Antibody Fv variants against 4a-hydroxytetrahydrobiopterin dehydratase

The target is 4a-hydroxytetrahydrobiopterin dehydratase from Flavobacteriales: MQKDWKNENGKLIKLFKFKDFKEAIKFINAVGEISESLNHHPKIINVYNSVEIQLWTHDQNAITDLDYNLAEEIDQLN

The starting Fv, with heavy (HC) and light (LC) chains each numbered sequentially: VH: QVQLVQSGAEVKKPGASVKVSCKASGYGSTKGYINWVRQAPGQGLEWMGEINLENGDTYYDEKFQGRVTMTRDTSISTAYMELSRLRSDDTAVYYCARRLSPYARTLLYWGQGTTVTVSS VL: DIQMTQSPSFLSASVGDRVTITCRASQSISDSLAWYQQKPEKAPKRLIYKASSYSSGVPSRFSGSGSGTEFTLTISSLQPEDFATYYCQQAKSLPATFGQGTKLEIK

Folding the sequences together gives this model.
């Protein structure tokens, strides 16, 4: 089970906080690399040092194993 | 669903070479890293090296440097591991496993394994 | 290279027991550690990543802890399907390195 990921309205959601904007952007780029490797892409919302990641499988309008796997890989970046 | 499907079992003589394939299918089959991990009978997991599927860059464990070659064919989403100058202690199950990016080094997806037997 | 040392190499326990397996890194790896379960004739399956986070579908009786050089995997109430060999792996740097494994036998 994913800790700190909220299951909300058919989506996995987690907020990440960083020291500054530069570190937030590094994290976003790393998320991009993992997402391209899985060919599965989150919604990314960034304001300054905060990055919110939202995951769901759009064509199924649900959370699938692909979303859980991507969440687990993203967790390893922090 | 992401899957790694490996080629079938091999029986080889000492001194020969073996080439094992690992086909990635499902989501994200063309990017990431394929790692090769072997396991001799009754023994633990031994990491051999990895290949970047996108650009072909490799990193080999020092123990296998000079005997192992890792390649890929991006048109069919397949990675290969070739081990040369085989000896009886190369008898093992050879696994491919995938990590998704340069940033996270855990192995999420694993192939079913390929048994390679080296005997006279 | 970072060496990983597991203990014990063998563990025999009964259904319902709490079991603990430890893993030591030769240098700090922060929390960059994974635990794998391998059943006979099967590929390893990742149970724990980042020292204490469990993978999707992993029963809650599995938990991981530790950081730096000392790590543990705990099964809080052993079940018959937990008969397997368990490996730690440092995920900090290349080359990837595994502990030697812990074979868990159910009495």
């Amino acid at each position: 089970m994913q800790k700190d990921w909220k299951n909300e309205n058919g989506k996995l959601i987690k907020l990440f906080k960083f020291k500054d904007f530069k570190e937030a952007i590094k994290f976003i780029n790393a998320v991009g690399e993992i997402s391209e490797s899985l060919n599965h892409h989150p919604k990314i919302i960034n304001v300054y040092n905060s990055v919110e990641i939202q995951l769901w499988t759009h064509d199924q309008n649900a959370i699938t194993d692909l979303d859980y796997n991507l969440a687990e890989e993203i967790d390893q970046l922090n | 669903q992401v899957q790694l499907v490996q080629s079938g079992a091999e029986v080889k003589k000492p001194g020969a070479s073996v080439k094992v394939s690992c086909k990635a299918s499902g989501y994200g089959s063309t990017k990431g890293y394929i790692n090769w991990v072997r396991q001799a009978p009754g023994q633990g997991l031994e990491w051999m090296g990895e290949i970047n599927l996108e650009n072909g860059d490799t990193y080999y464990d020092e123990k296998f440097q000079g005997r192992v070659t890792m390649t890929r064919d991006t048109s069919i989403s397949t990675a290969y591991m070739e081990l040369s100058r085989l000896r009886s202690d190369d008898t093992a199950v050879y696994y491919c496993a995938r990590r998704l990016s340069p940033y996270a080094r855990t192995l999420l997806y694993w192939g079913q394994g390929t048994t390679v037997t080296v005997s006279s | 290279d970072i060496q990983m040392t597991q203990s014990p190499s063998f563990l025999s326990a009964s259904v319902g027991d709490r079991v603990t397996i430890t893993c030591r890194a030769s240098q700090s790896i922060s929390d960059s550690l994974a635990w794998y379960q391998q059943k006979p004739e099967k590929a390893p399956k990742r149970l724990i990543y980042k020292a204490s986070s469990y993978s999707s579908g992993v029963p809650s009786r599995f938990s991981g802890s530790g950081s730096g050089t000392e790590f543990t995997l705990t099964i809080s109430s052993l079940q018959p399907e937990d008969f397997a060999t368990y490996y730690c792996q440092q995920a900090k740097s290349l080359p990837a390195t595994f502990g030697q494994g812990t074979k868990l036998e159910i009495k």

All structures and binding effects here are computed rather than measured, and may be mistaken.

How does a candidate with HC L108G and LC Y54V compare with the starting design, our first reference? Predicted binding is about the same, so neither mutation is kept. Glycine gives up the packing of HC Leu108 against target Asn69 and Glu73, while LC Val54 gains a backbone hydrogen bond with target Met1. Losses and gains may offset each other.

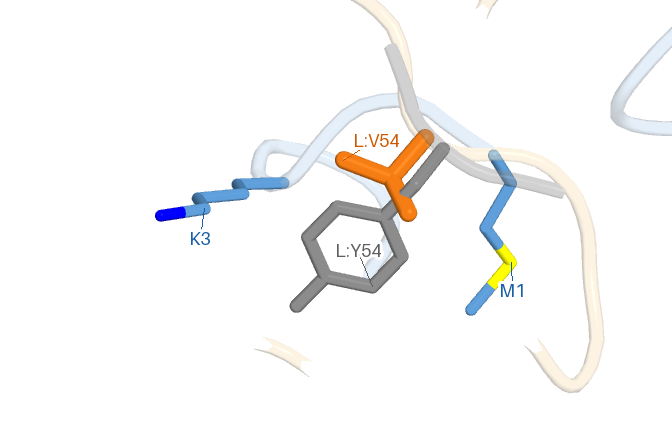
LC Y54V, with the old side chain in gray, the new one in orange, and target Met1 and Lys3 in blue. The close-ups each come from a single predicted structure, whose polar contacts are dashed; the text counts only contacts that most of the models share.

What happens with HC P102K and LC S56T together? Predicted binding is stronger, and this candidate becomes the reference. Like serine, LC Thr56 rests against target Tyr68 and bonds to target Glu72 through its backbone, but its hydroxyl also reaches that carboxylate. HC Lys102 only grazes target Glu33. Either mutation could be responsible.

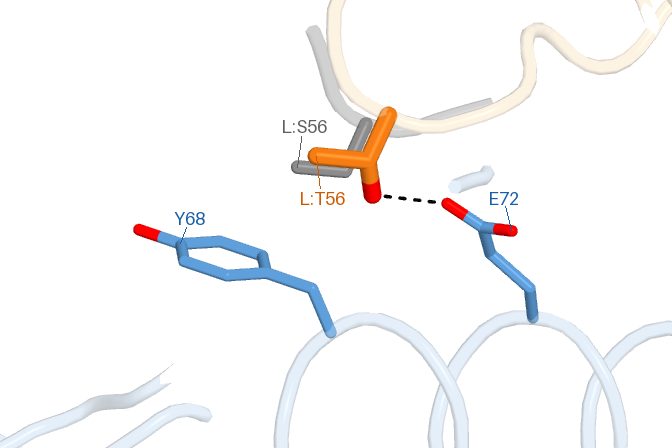
LC S56T beside target Tyr68 and Glu72.

What does adding HC A104T and LC S32K do? The pair is predicted to stabilize the complex, and both join the reference. HC Thr104 keeps alanine's contact with target Gln76 and adds a hydrogen bond to target Glu73, a natural partner for a hydroxyl. LC Lys32 just reaches target Gln76 and Asn78. Their contributions cannot be separated.

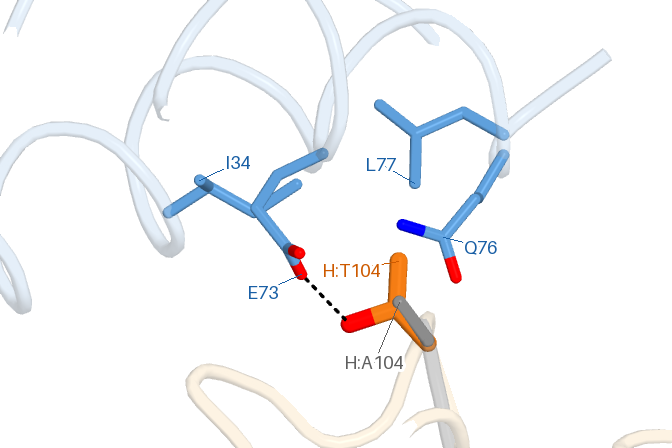
HC A104T among target Ile34, Glu73, Gln76 and Leu77.

How do HC Y103K and HC T106R, both in CDR-H3, fare? This candidate is expected to be a far weaker binder and is dropped. In the reference, HC Tyr103 lies against target Ala30, Glu33 and Leu77, and HC Thr106 hydrogen-bonds to target Gln76. Long, charged side chains may fit poorly at either site, but the candidate cannot be placed reliably on the target, so its contacts are unknown.

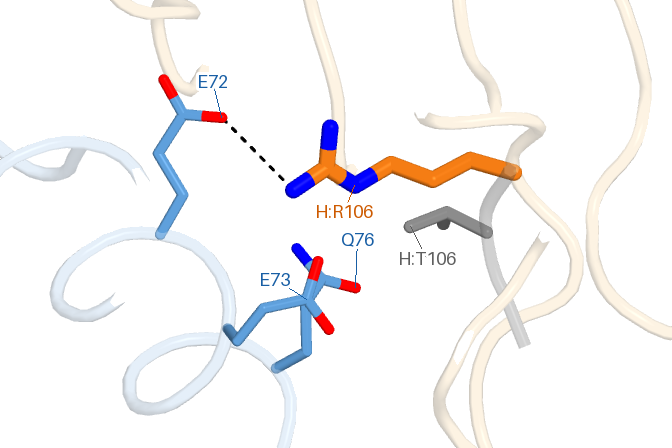
HC T106R near target Glu72, Glu73 and Gln76.

What about HC T106H alone? It is predicted to weaken binding, so threonine stays. Histidine still touches and hydrogen-bonds to target Gln76, so the local contacts do not explain the result. HC Leu100 loses its packing against target Ser37, suggesting that the larger ring may shift the loop.

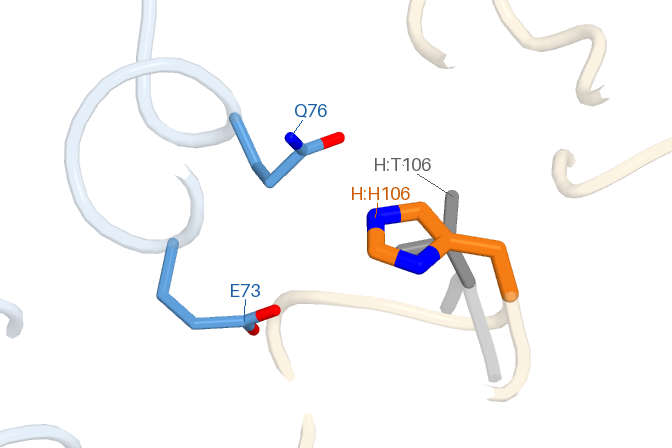
HC T106H beside target Glu73 and Gln76.

Does LC Y54L, in CDR-L2, change anything? Predicted binding is stronger, and leucine enters the reference. Both residues bond backbone to backbone with target Met1, which requires no particular side chain. The added contact is between LC Lys50 and target Asn78, so removing the aromatic ring may help the loop settle.

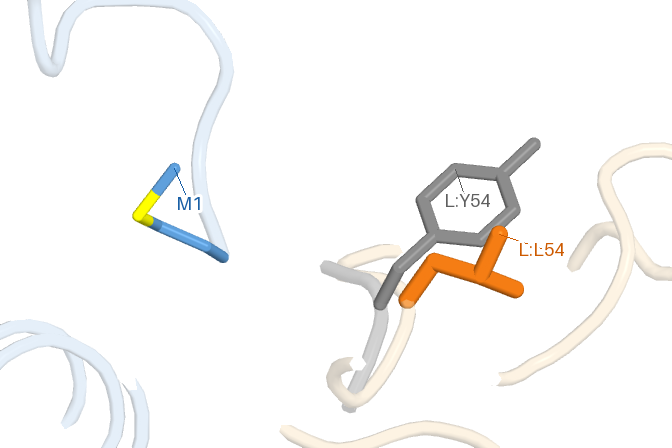
LC Y54L next to target Met1.

What follows if LC T56S restores the original serine? Predicted binding is essentially unchanged, and threonine is retained. Serine keeps the packing against target Tyr68 and the backbone bond to target Glu72. The side-chain bond to that glutamate disappears, as does the contact of LC Lys50 with target Asn78, so neither seems essential in this setting.

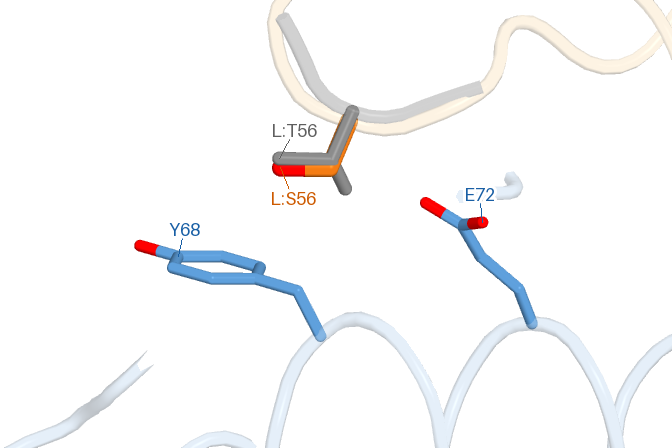
LC T56S beside target Tyr68 and Glu72.

How does the complex respond to HC T106I with LC S55K? The pair is predicted to destabilize it greatly and is not kept. Isoleucine touches target Gln76 but has no hydroxyl to bond with it. LC Lys55 gains a hydrogen bond to target Asn69 and a salt bridge to target Glu72, yet LC Arg46 loses its bridge to target Glu73, and LC Tyr49 loses contacts with target Met1 and Gln2. Both mutations may contribute.

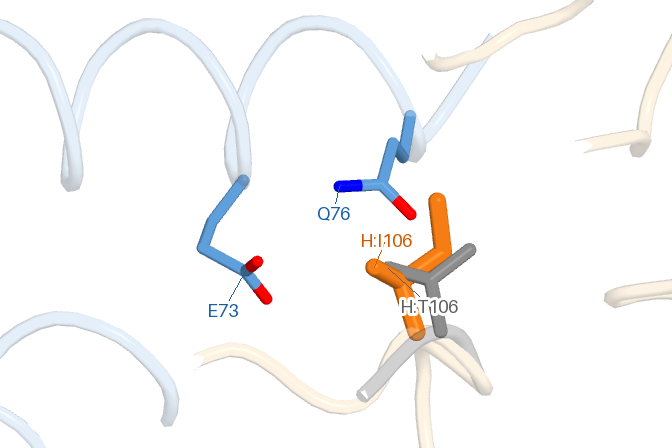
HC T106I beside target Glu73 and Gln76.

What is the effect of the framework mutation LC Y49A? Predicted binding is far weaker, and the reference stands. The tyrosine lies against target Met1, Glu72, Asp75 and Gln76, and hydrogen-bonds to target Asp75 and the backbone of Met1 and Gln2. Alanine reaches only Gln76. New contacts in CDR-H3 apparently cannot replace the ring and its hydroxyl.

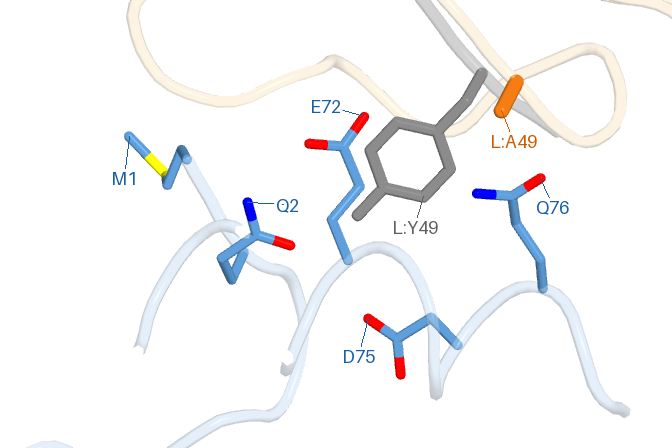
LC Y49A among target Met1, Gln2, Glu72, Asp75 and Gln76.

Where does LC S55R stand on its own? This candidate is expected to be a weaker binder, so serine remains. Arginine turns a faint contact into a salt bridge with target Glu72 and adds a hydrogen bond to target Asn69. However, LC Tyr49 loses contacts with target Met1 and Gln2, and LC Leu54 loses its bond to Met1. As with lysine, a long side chain here may displace the target's N-terminus.

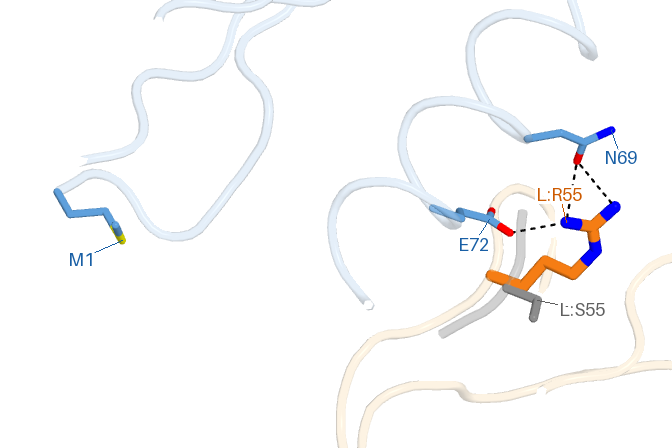
LC S55R near target Met1, Asn69 and Glu72.

What does HC L108Y do? It is predicted to leave binding about level and is not adopted. Tyrosine sits against target Asn69 as leucine does, although LC Arg46 loses its salt bridge to target Glu73. The position seems to accept a ring without profiting from it.

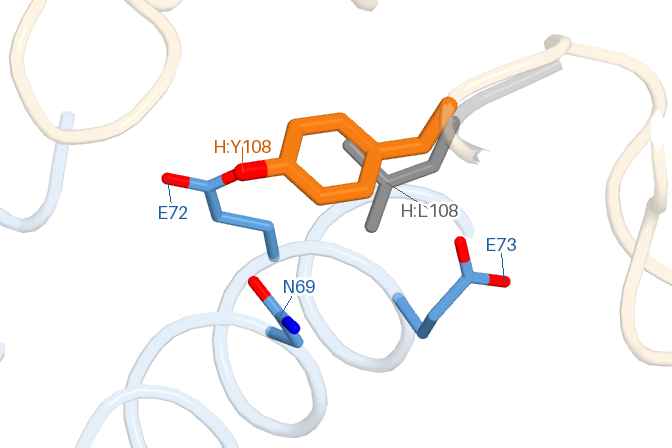
HC L108Y near target Asn69, Glu72 and Glu73.

How does LC T56N compare with the reference? Predicted binding is weaker, so threonine stays. Asparagine trades the side-chain bond to target Glu72 for one to target Asp65, and LC Lys50 stops packing against target Asn78. Serine loses the same contacts without penalty, so the larger amide's fit is a likelier cause.

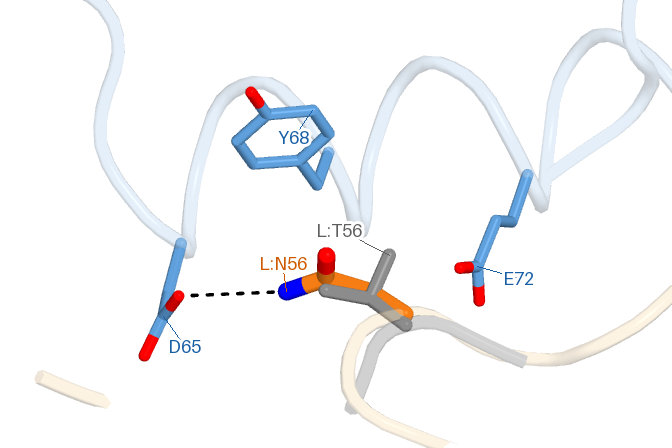
LC T56N with target Asp65, Tyr68 and Glu72.

Does LC L54V make a difference? Predicted binding hardly moves, and leucine is retained. Valine preserves the backbone hydrogen bond with target Met1, consistent with a contact that does not need leucine's extra length.

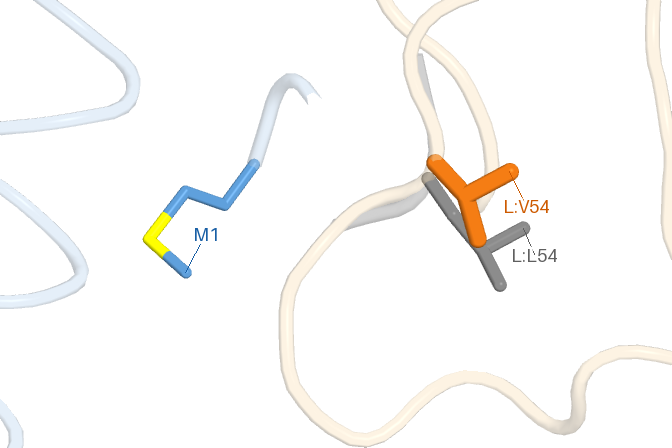
LC L54V next to target Met1.

What comes of LC Y49L? It is predicted to weaken binding sharply and is discarded. Like alanine, leucine touches only target Gln76 and makes none of tyrosine's hydrogen bonds. Aliphatic bulk appears to be a poor substitute for a flat ring with a polar tip on this largely polar patch.

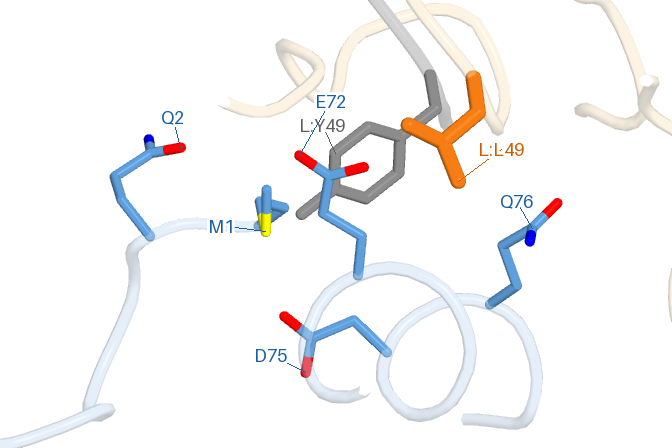
LC Y49L among target Met1, Gln2, Glu72, Asp75 and Gln76.

What happens with HC S101K in CDR-H3? The mutation is predicted to destabilize the complex severely, and serine stays. That serine only brushes target Glu33 and Ile34, and the candidate yields no dependable bound structure to compare. Lysine may lack room against the helix, despite the nearby negative charge.

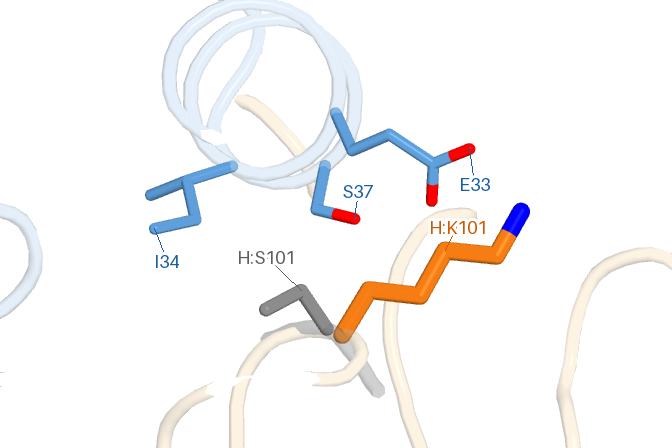
HC S101K laid onto the reference's pose, near target Glu33, Ile34 and Ser37.

How do LC S53T and LC T56Q perform together? Predicted binding is much weaker, and neither is carried forward. LC Thr53 loses serine's hydrogen bond to target Gln2. LC Gln56 still meets target Tyr68 but bonds to target Glu72 only through its backbone. The lost Gln2 bond, glutamine's length, or both could account for the drop.

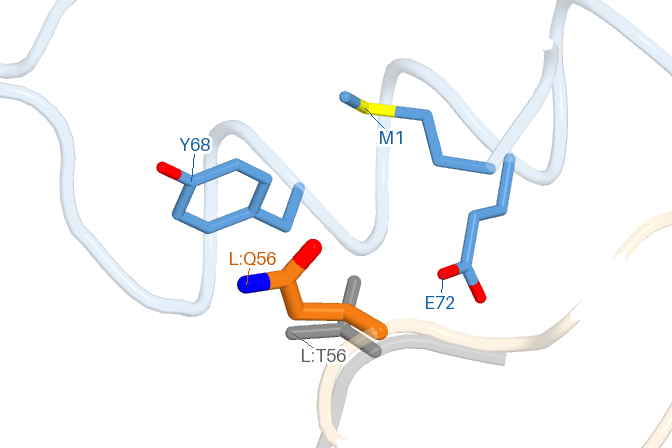
LC T56Q near target Met1, Tyr68 and Glu72.

What does a negative charge do in LC L54D? The candidate is expected to bind about as well as the reference, which stays unchanged. The backbone bond to target Met1 survives, though LC Lys50 no longer rests against target Asn78. With leucine, valine and aspartate all comparable, the earlier gain probably owes more to removing tyrosine than to adding leucine.

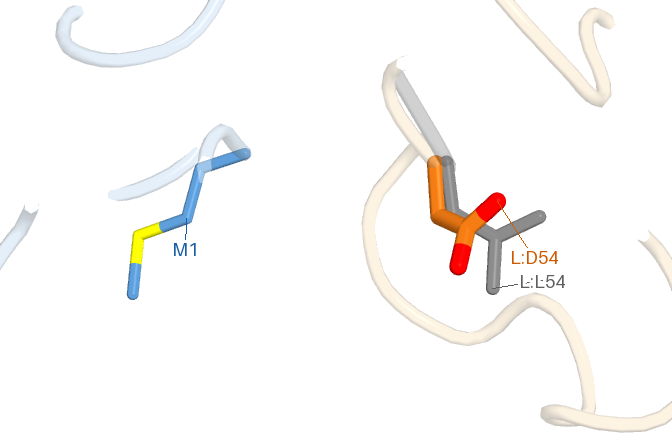
LC L54D next to target Met1.

What results from HC G32Q with LC S53K? The pair is predicted to weaken binding greatly and is set aside. HC Gln32, like glycine, only skims target Ser37. LC Lys53 exchanges the hydrogen bond to target Gln2 for glancing contacts with target Lys3 and Asp4, and LC Tyr49 loses contacts with target Met1 and Gln2. This again suggests a role for LC Ser53, though no candidate changes it alone.

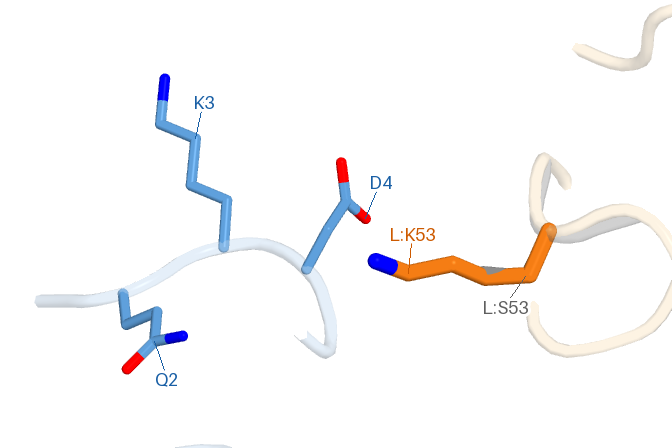
LC S53K near target Gln2, Lys3 and Asp4.

The best design overall carries HC P102K and A104T with LC S32K, Y54L and S56T. It is expected to be a far stronger binder than the start, with moderate confidence in its modelled interface.

Its sequence is: VH: QVQLVQSGAEVKKPGASVKVSCKASGYGSTKGYINWVRQAPGQGLEWMGEINLENGDTYYDEKFQGRVTMTRDTSISTAYMELSRLRSDDTAVYYCARRLSKYTRTLLYWGQGTTVTVSS VL: DIQMTQSPSFLSASVGDRVTITCRASQSISDKLAWYQQKPEKAPKRLIYKASSLSTGVPSRFSGSGSGTEFTLTISSLQPEDFATYYCQQAKSLPATFGQGTKLEIK

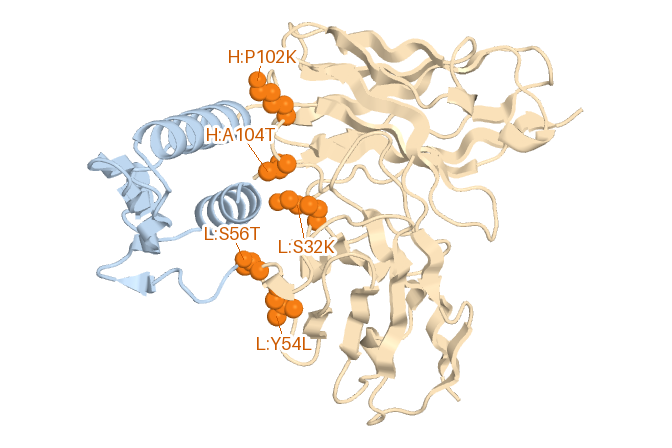
The final complex, with the target in pale blue, the binder in pale orange, and side chains that differ from the start as orange spheres.

Against this target, the predictions favor a CDR-H3 that lays hydrophobic side chains on the helices: HC Leu100 and Tyr109 by target Leu38, and HC Tyr103 by target Ala30 and Leu77. Compact hydroxyl-bearing residues accompany them, with HC Thr104 bonding to target Glu73 and HC Thr106 to target Gln76. In the light chain, they favor the ring and hydroxyl of LC Tyr49 between target Asp75 and the N-terminus, with LC Arg46 pairing with target Glu72 and Glu73. Threonine or serine suits LC position 56, and serine probably suits LC position 53.

LC position 54 accepts several nonaromatic residues, and HC position 108 is also tolerant. The predictions disfavor replacing LC Tyr49 or enlarging HC Ser101, HC Thr106, LC Ser55 or LC Thr56. Although this surface is acidic, they do not reward a new salt bridge that comes at the expense of the contacts with target Met1 and Gln2.